Biochemist: The target is the CRISPR-associated endoribonuclease Cas2 from Myxococcota: MRRHYLVTYDISNDLRLRRVHAIVRDFGQAVQYSVFLARLNEAQRAELRRQLSQVIHHEEDQVLLFDLGLVHGVHEIELPRHEAIGRAIDSDTRRVVVI

The starting antibody Fv is: VH: EVQLEQSGAELMKPGASVKISCKATGYTFTKRVIEWIKQRPGHSLEWIGEIDPRDDTIYYNEKVKGKVTFTADASSNTAYMQLSSLTSEDSAVYYCARSHRGLNYWGQGTTLTVSS VL: DIELTQSPATLSVTPGDSVSLSCRASQSIDQLLHWYQQKSHESPRLLIKYASILESGIPSRFSGSGSGTDFTLSINSVETEDFGVYFCQQVLELPITFGGGTKLDIK

Predicted complex (target, then binder):
């Protein structure tokens, strides 16, 4: 049972930023550089959290996971409900504006 | 109030080693990455590498592999860069810089001259 | 390695002119680009972070724009203290690289 997550982060150091980006990239698709959509079950969410906790500075950095609800459909390829202004989201992660 | 004080100019002979220090004040040393930058006269800035004093994560530019060693001493709030087997190509100004959303504080630079 | 190409190499202007300096990346770096100013005999100074965010304490006549491969540093109404060399830096991939610089000279 997978859920949609919006993963956003604000990392204050460029070395850690590259590491966080590399981690999150393995779990979801970039919609902006520091903004990802991911379809995660509970084990995957726990693993993402574990890997991020090992890298970030807990006093200086922030990572937010917003639960956007269940993934629907047989193929589980749908996007969560959203509205785009400007570029749209595509299957290649190149078209979204997050409000 | 944030300051990075580098050790003074060095005049060295080929084949020698030198250690350049970068003492940080005005912030918590282990919270910020220190980057090292080389600038030869009339050239651009060249990234040598970086050290995270929190966990001693180090990255070197591959073209300085084997020439450069970074260390950090949290008890003295000082980062070090050692250059070995010096050649005339190592003559440059060397900067340390604190990384926090860019290189927002720089040391004054250490001029290294390597001559026969 | 990601190459950053800055143009022009030298730009001669009169105080009060507005200018734009170009930095072009050999591959997309999203917005992971910083701009620095270096005056003669000084350490570099951070001006713009992440392509467009003005560093604290930098005059508002400086601005940055761009994403992907093409980036611009703009100076609105150049002042005499703005003369020097301007460098871009990419921070997407190791090795971290700088552009070759654009020298801003008095005409």
């Amino acid at each position: 049972m997978r859920r949609h997550y919006l993963v956003t982060y604000d990392i204050s150091n460029d070395l850690r930023l590259r590491r966080v980006h590399a981690i999150v990239r393995d779990f979801g698709q970039a919609v902006q550089y520091s903004v990802f959509l991911a379809r995660l079950n509970e084990a995957q969410r726990a693993e993402l959290r574990r890997q991020l906790s090992q890298v970030i500075h807990h006093e200086e950095d922030q990572v937010l996971l917003f639960d956007l609800g269940l993934v629907h459909g047989v193929h589980e390829i749908e996007l969560p409900r959203h509205e785009a202004i400007g570029r749209a989201i595509d299957s290649d992660t190149r078209r979204v504006v997050v409000i | 109030e944030v300051q990075l004080e580098q050790s003074g100019a060095e005049l060295m002979k080929p084949g020698a080693s030198v250690k350049i220090s970068c003492k940080a004040t005005g912030y918590t040393f282990t919270k910020r990455v220190i980057e090292w930058i080389k600038q030869r006269p009339g050239h651009s800035l060249e990234w040598i590498g970086e050290i995270d004093p929190r966990d001693d994560t180090i990255y070197y530019n591959e073209k300085v592999k084997g020439k450069v060693t970074f260390t950090a001493d949290a008890s003295s709030n000082t980062a070090y860069m050692q250059l070995s087997s010096l050649t005339s190509e190592d003559s440059a100004v060397y900067y340390c810089a604190r990384s926090h959303r860019g290189l927002n504080y720089w040391g004054q630079g250490t001029t290294l001259t390597v001559s026969s | 390695d990601i190459e950053l190409t800055q143009s022009p190499a030298t730009l001669s202007v009169t105080p009060g002119d507005s200018v734009s300096l170009s930095c072009r990346a050999s591959q997309s770096i999203d917005q992971l680009l910083h701009w620095y100013q270096q005056k003669s005999h000084e350490s570099p100074r951070l001006l713009i972070k992440y392509a467009s965010i003005l560093e604290s304490g930098i005059p508002s006549r400086f601005s940055g724009s761009g994403s992907g491969t093409d980036f611009t540093l703009s100076i609105n109404s150049v002042e005499t203290e703005d003369f020097g060399v301007y460098f871009c830096q990419q921070v997407l991939e190791l090795p971290i690289t700088f552009g070759g610089g654009t020298k801003l000279d008095i005409k």

Structural biologist: Every structure and outcome here is a computational prediction, and none has been measured.

Biochemist: Numbering each chain sequentially, what does heavy-chain Y59F/R101Y with light-chain Y50K do?

Structural biologist: Computed binding stays about level, so the parent remains. Heavy-chain Phe59 still rests on target Leu15. In CDR-H3, Tyr101 trades a salt bridge to target Asp10 for a hydrogen bond and broader packing, while light-chain Lys50 loses the hydrogen bond to target Asp14. Gains and losses may cancel.

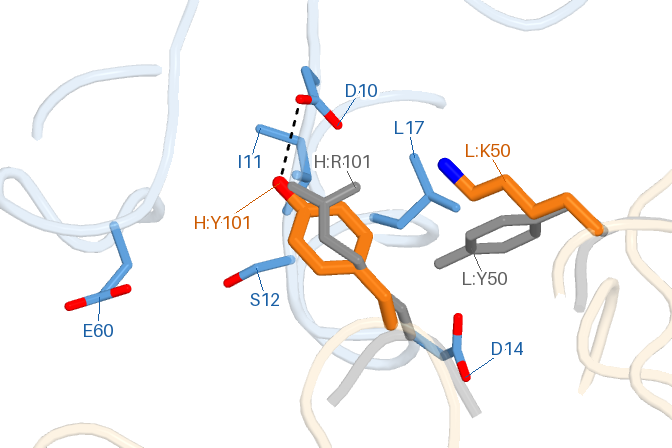
Heavy-chain R101Y and light-chain Y50K near target Asp10, Ser12 and Asp14, with old side chains gray, new ones orange and target residues blue. In every panel, a dashed line is a polar contact in that particular model; the text goes by what most predictions agree on, which may be fewer bonds.

Biochemist: What about heavy-chain S99T, in CDR-H3?

Structural biologist: Computed binding goes down. Heavy-chain Ser99 hydrogen-bonds to target Asn13. Threonine keeps a hydroxyl, but its added methyl may crowd the site, though the mutant cannot be placed reliably enough to tell.

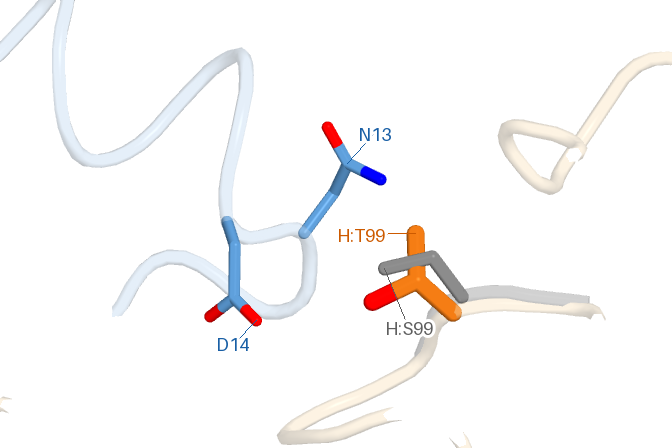
Heavy-chain S99T beside target Asn13 and Asp14.

Biochemist: And heavy-chain K31R/E50D with light-chain L94Q?

Structural biologist: They lower computed binding, leaving the pose uncertain. In the parent, heavy-chain Lys31 pairs with target Glu59 and Glu60, while target Arg18 forms a salt bridge with heavy-chain Glu50 and lies against light-chain Leu94. A shorter acid and a polar neighbor might hold that arginine poorly, but no replacement is isolated.

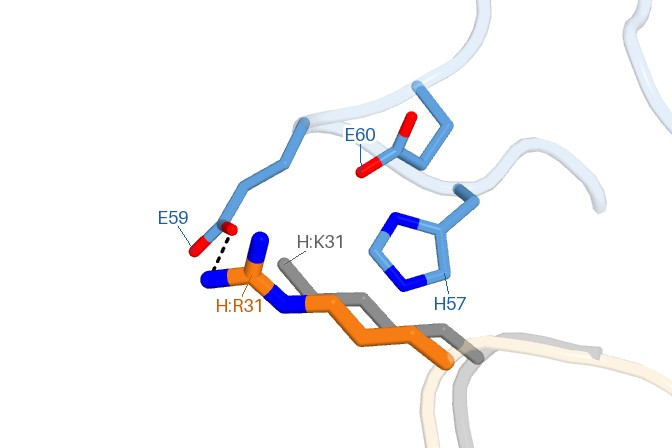
Heavy-chain K31R near target His57, Glu59 and Glu60.

Biochemist: How does light-chain Q31H fare?

Structural biologist: Computed binding goes up, and this mutant becomes the parent. The CDR-L1 glutamine has no persistent target contact, whereas histidine packs against target Tyr33, plausibly because its flat ring suits an aromatic neighbor.

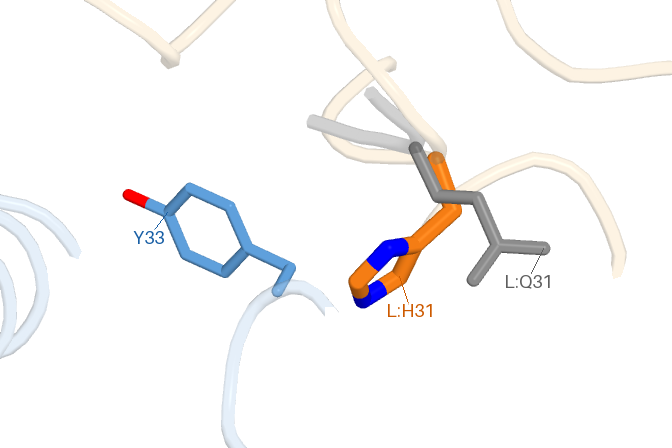
Light-chain Q31H beside target Tyr33.

Biochemist: What happens with light-chain L94F, in CDR-L3?

Structural biologist: Computed binding drops sharply. Leucine lies against target Arg18, and the larger, rigid phenylalanine may not fit there. No dependable pose emerges to confirm that.

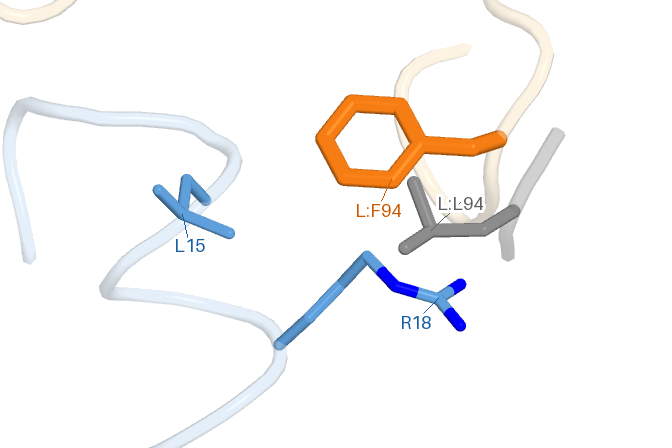
Light-chain L94F near target Leu15 and Arg18.

Biochemist: And heavy-chain D52Y/H100N with light-chain L32M?

Structural biologist: Computed binding rises sharply, making this the parent. In CDR-H2, Asp52 only grazes target Arg16, but Tyr52 hydrogen-bonds to it and covers target Asn13 and Leu15. Heavy-chain Asn100 replaces a marginally engaged histidine and makes a backbone hydrogen bond to target Asp14. Light-chain residue 32 moves from target Tyr33 to His21.

The pose shifts too. Heavy-chain Lys31 and Arg32 give up salt bridges to target Glu59 and Glu60 for hydrogen bonds with target Asn13 and Ser12. A closer fit around that loop and the adjoining helix may explain the gain, which belongs to the replacements together.

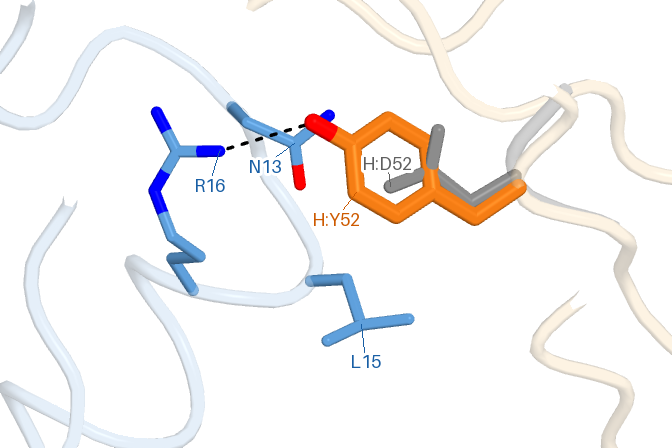
Heavy-chain D52Y near target Asn13, Leu15 and Arg16, with the earlier binder overlaid on the mutant's pose.

Biochemist: What comes of heavy-chain R32V/Y52F with light-chain Y50H?

Structural biologist: A large fall in computed binding, with no trustworthy pose. The new heavy-chain side chains cannot hydrogen-bond to the target's Ser12 backbone or Arg16, and light-chain His50 offers a smaller ring where tyrosine meets target Leu17 and Tyr33. Any of these could contribute.

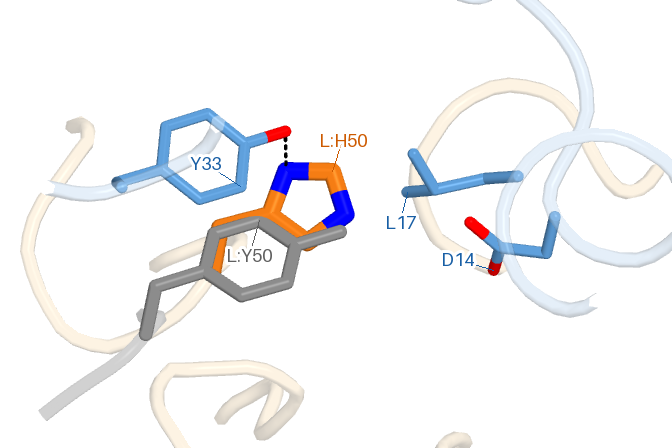
Light-chain Y50H near target Asp14, Leu17 and Tyr33.

Biochemist: How about heavy-chain K31T/N100H?

Structural biologist: Computed binding is essentially unchanged, and the parent stays. Both positions keep their hydrogen bonds, to target Asn13 and Asp14 respectively. These use the antibody's backbone, which probably explains the tolerance.

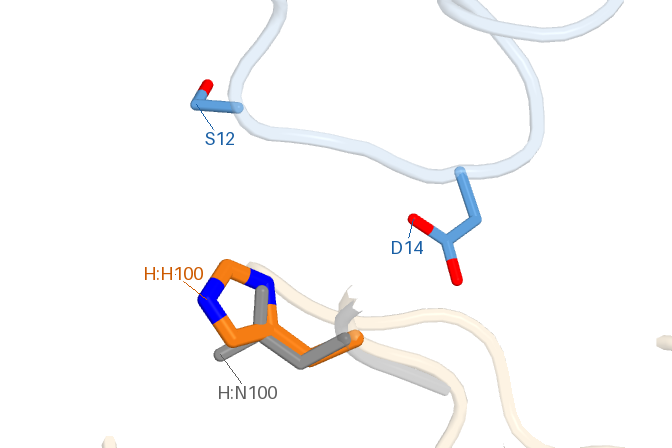
Heavy-chain N100H beside target Ser12 and Asp14.

Biochemist: And heavy-chain Y52D/Y59I/R101L?

Structural biologist: Computed binding goes far down. The mutant loses the tyrosines lying on target Leu15 and the arginine linked to target Asp10 and Ile11. It adopts a different pose, with heavy-chain Asp52 pairing with target Arg25, heavy-chain Ile59 against target Arg18, and heavy-chain Leu101 against target Ile23 and Gln51. These contacts apparently cannot compensate.

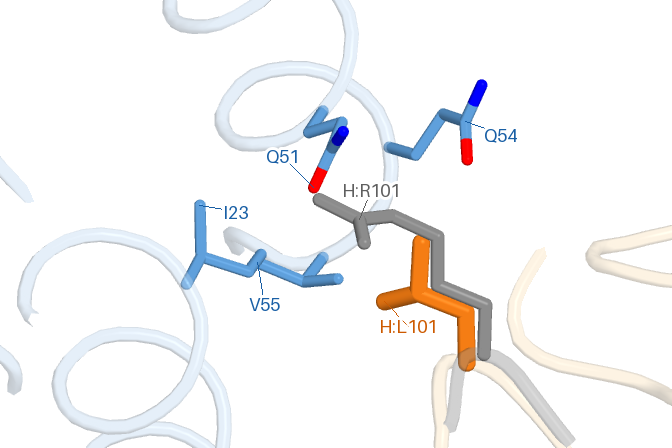
Heavy-chain R101L near target Ile23 and Gln51, with the earlier binder overlaid on the mutant's pose.

Biochemist: What does heavy-chain Y59M/S99K do?

Structural biologist: It sends computed binding steeply down, and the placement becomes unreliable. Heavy-chain Tyr59 packs against target Leu15 and hydrogen-bonds to target Arg19, a combination methionine is unlikely to reproduce. Lysine complements target Asp14 in charge, but may be too long for the spot where heavy-chain Ser99 bonds to it.

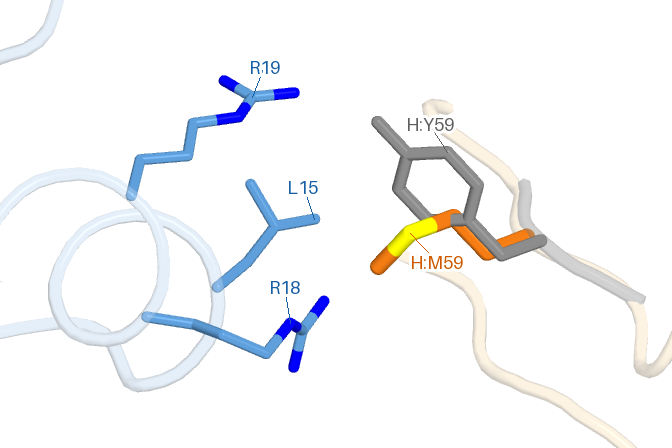
Heavy-chain Y59M near target Leu15, Arg18 and Arg19, with the mutant overlaid on the earlier pose.

Biochemist: And light-chain H31E?

Structural biologist: Computed binding holds steady, so histidine stays. In this parent it touches target Gln32, and glutamate touches both that residue and target Tyr33, suggesting a ring is unnecessary in this pose.

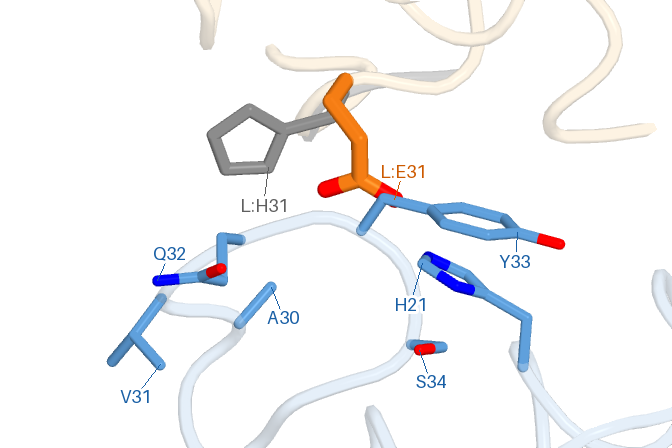
Light-chain H31E near target Gln32 and Tyr33.

Biochemist: What about heavy-chain R32T/E50W?

Structural biologist: Computed binding falls a long way, without a credible pose. Tryptophan removes the CDR-H2 salt bridge to target Arg18 and adds bulk, while threonine may not reach the target's Ser12 backbone as arginine does. Their effects cannot be separated.

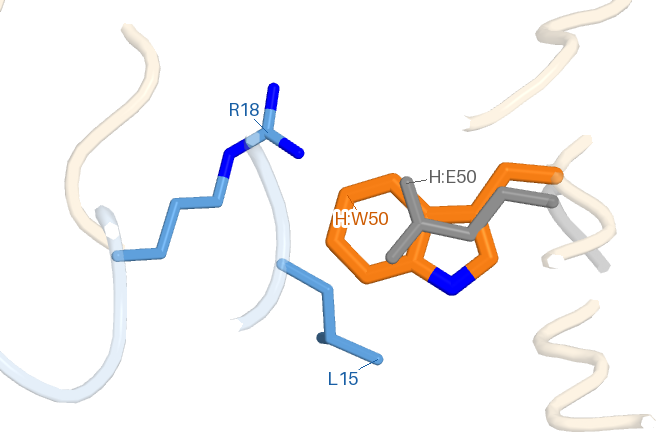
Heavy-chain E50W beside target Leu15 and Arg18.

Biochemist: And heavy-chain S99N/G102A with light-chain V91A?

Structural biologist: Computed binding goes down heavily. Target Asp14 loses its hydrogen bonds from heavy-chain positions 99, 100 and 102, and heavy-chain Tyr52 switches its hydrogen bond from target Arg16 to Asn13. Light-chain residue 91 merely brushes target Arg18 either way. The larger CDR-H3 residues plausibly distort the loop cradling the aspartate.

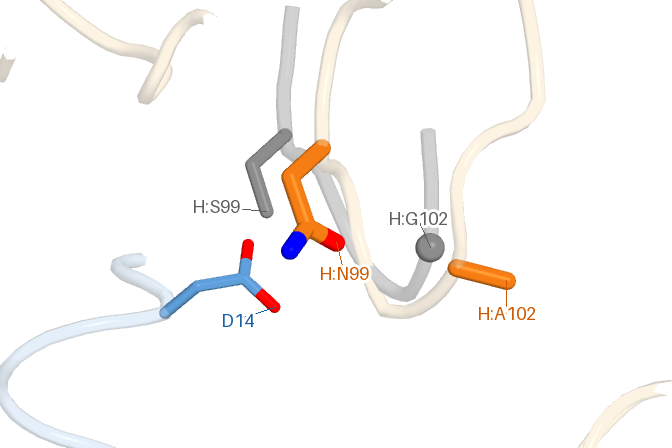
Heavy-chain S99N/G102A around target Asp14.

Biochemist: How does heavy-chain R32Q/R101K fare?

Structural biologist: Computed binding goes up, and both replacements pass into the parent. Heavy-chain Gln32 keeps the hydrogen bond to the target's Ser12 backbone without needing a charge. Heavy-chain Lys101 keeps the bonds to target Ile11 and Asp14 but loses the salt bridge to target Asp10. These contacts don't explain the gain.

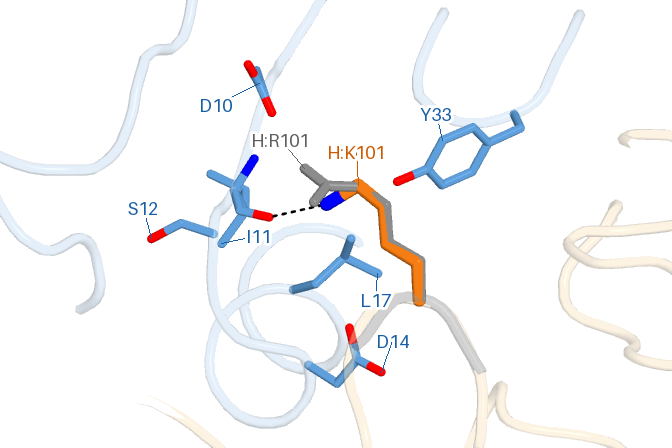
Heavy-chain R101K near target Asp10, Ile11 and Asp14.

Biochemist: What about the reversal, light-chain H31Q?

Structural biologist: Computed binding hardly moves, and the parent is kept. Glutamine loses contact with target Val31 but still meets target Gln32. Histidine's earlier advantage may have depended on the earlier pose.

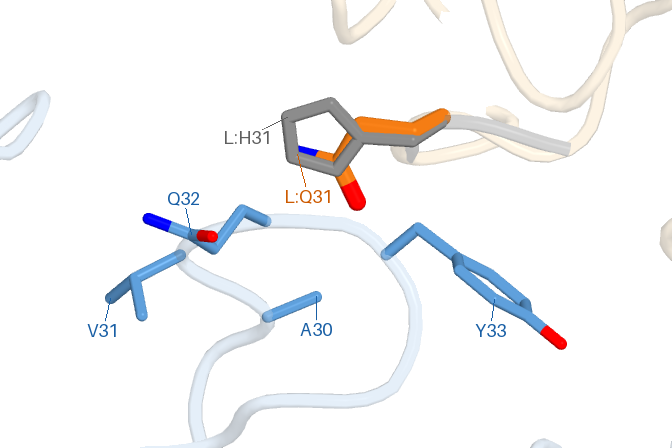
Light-chain H31Q beside target Val31 and Gln32.

Biochemist: And heavy-chain Y52D/S99A with light-chain H31Q?

Structural biologist: There is little change in computed binding, so the parent stands. Heavy-chain Asp52 hydrogen-bonds to target Asn13 in place of tyrosine's wider contacts. Heavy-chain Ala99 still nestles against target Asp14, although its position and the next lose their hydrogen bonds there. Light-chain Gln31 keeps target Gln32, and light-chain Ile53 gains packing against target Tyr33, perhaps compensating. Neither the tyrosine nor the serine appears indispensable in this combination.

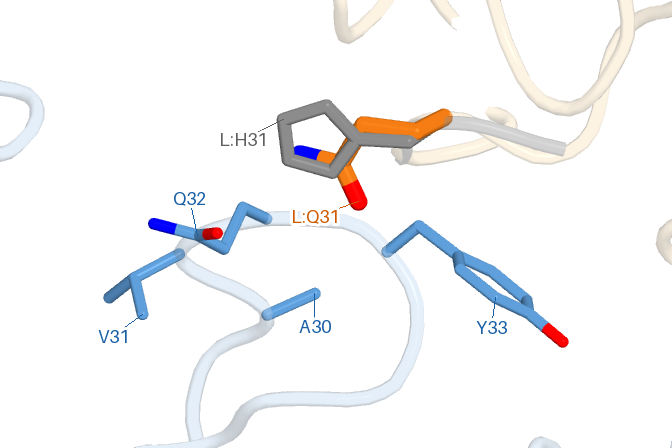
Light-chain H31Q near target Ala30, Val31, Gln32 and Tyr33.

Biochemist: Which design comes out best overall?

Structural biologist: The one carrying heavy-chain R32Q/D52Y/H100N/R101K and light-chain Q31H/L32M. Its computed binding is far above the start, and its interface is confidently predicted: VH: EVQLEQSGAELMKPGASVKISCKATGYTFTKQVIEWIKQRPGHSLEWIGEIYPRDDTIYYNEKVKGKVTFTADASSNTAYMQLSSLTSEDSAVYYCARSNKGLNYWGQGTTLTVSS VL: DIELTQSPATLSVTPGDSVSLSCRASQSIDHMLHWYQQKSHESPRLLIKYASILESGIPSRFSGSGSGTDFTLSINSVETEDFGVYFCQQVLELPITFGGGTKLDIK

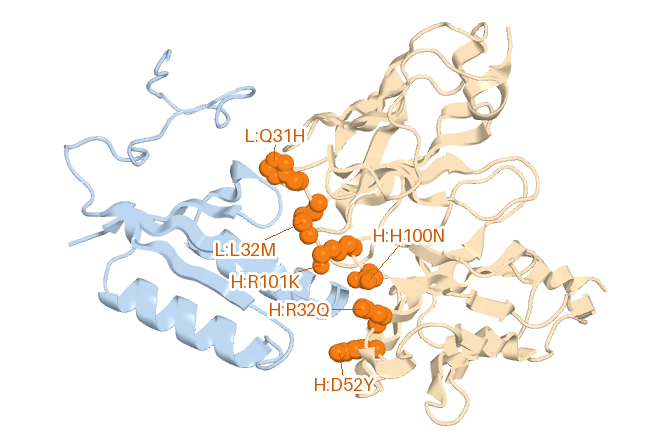
The final complex, with the target pale blue, the antibody pale orange and side chains differing from the start as orange spheres.

Biochemist: What does this target want from a binder?

Structural biologist: The predictions favor a CDR-H3 that cups target Asp14 with backbone hydrogen bonds, with a small residue at heavy-chain 99 and probably glycine at 102. Heavy-chain Gln32 and Lys101 supply donors to the nearby target backbone. Heavy-chain Tyr52 and Tyr59 cover target Leu15 and bond to neighboring arginines, although the former can be replaceable. Target Arg18 appears best served by heavy-chain Glu50 and light-chain Leu94. Light-chain Asp30 pairs with target Arg25, though no mutant tests it, and light-chain Met32 rests on target His21.

In the shifted pose, position 31 of either antibody chain and heavy-chain 100 tolerate the alternatives tried. The predictions disfavor enlarging heavy-chain 99, putting phenylalanine at light-chain 94, and combinations that remove heavy-chain Glu50 or the aromatic ring at heavy-chain 59.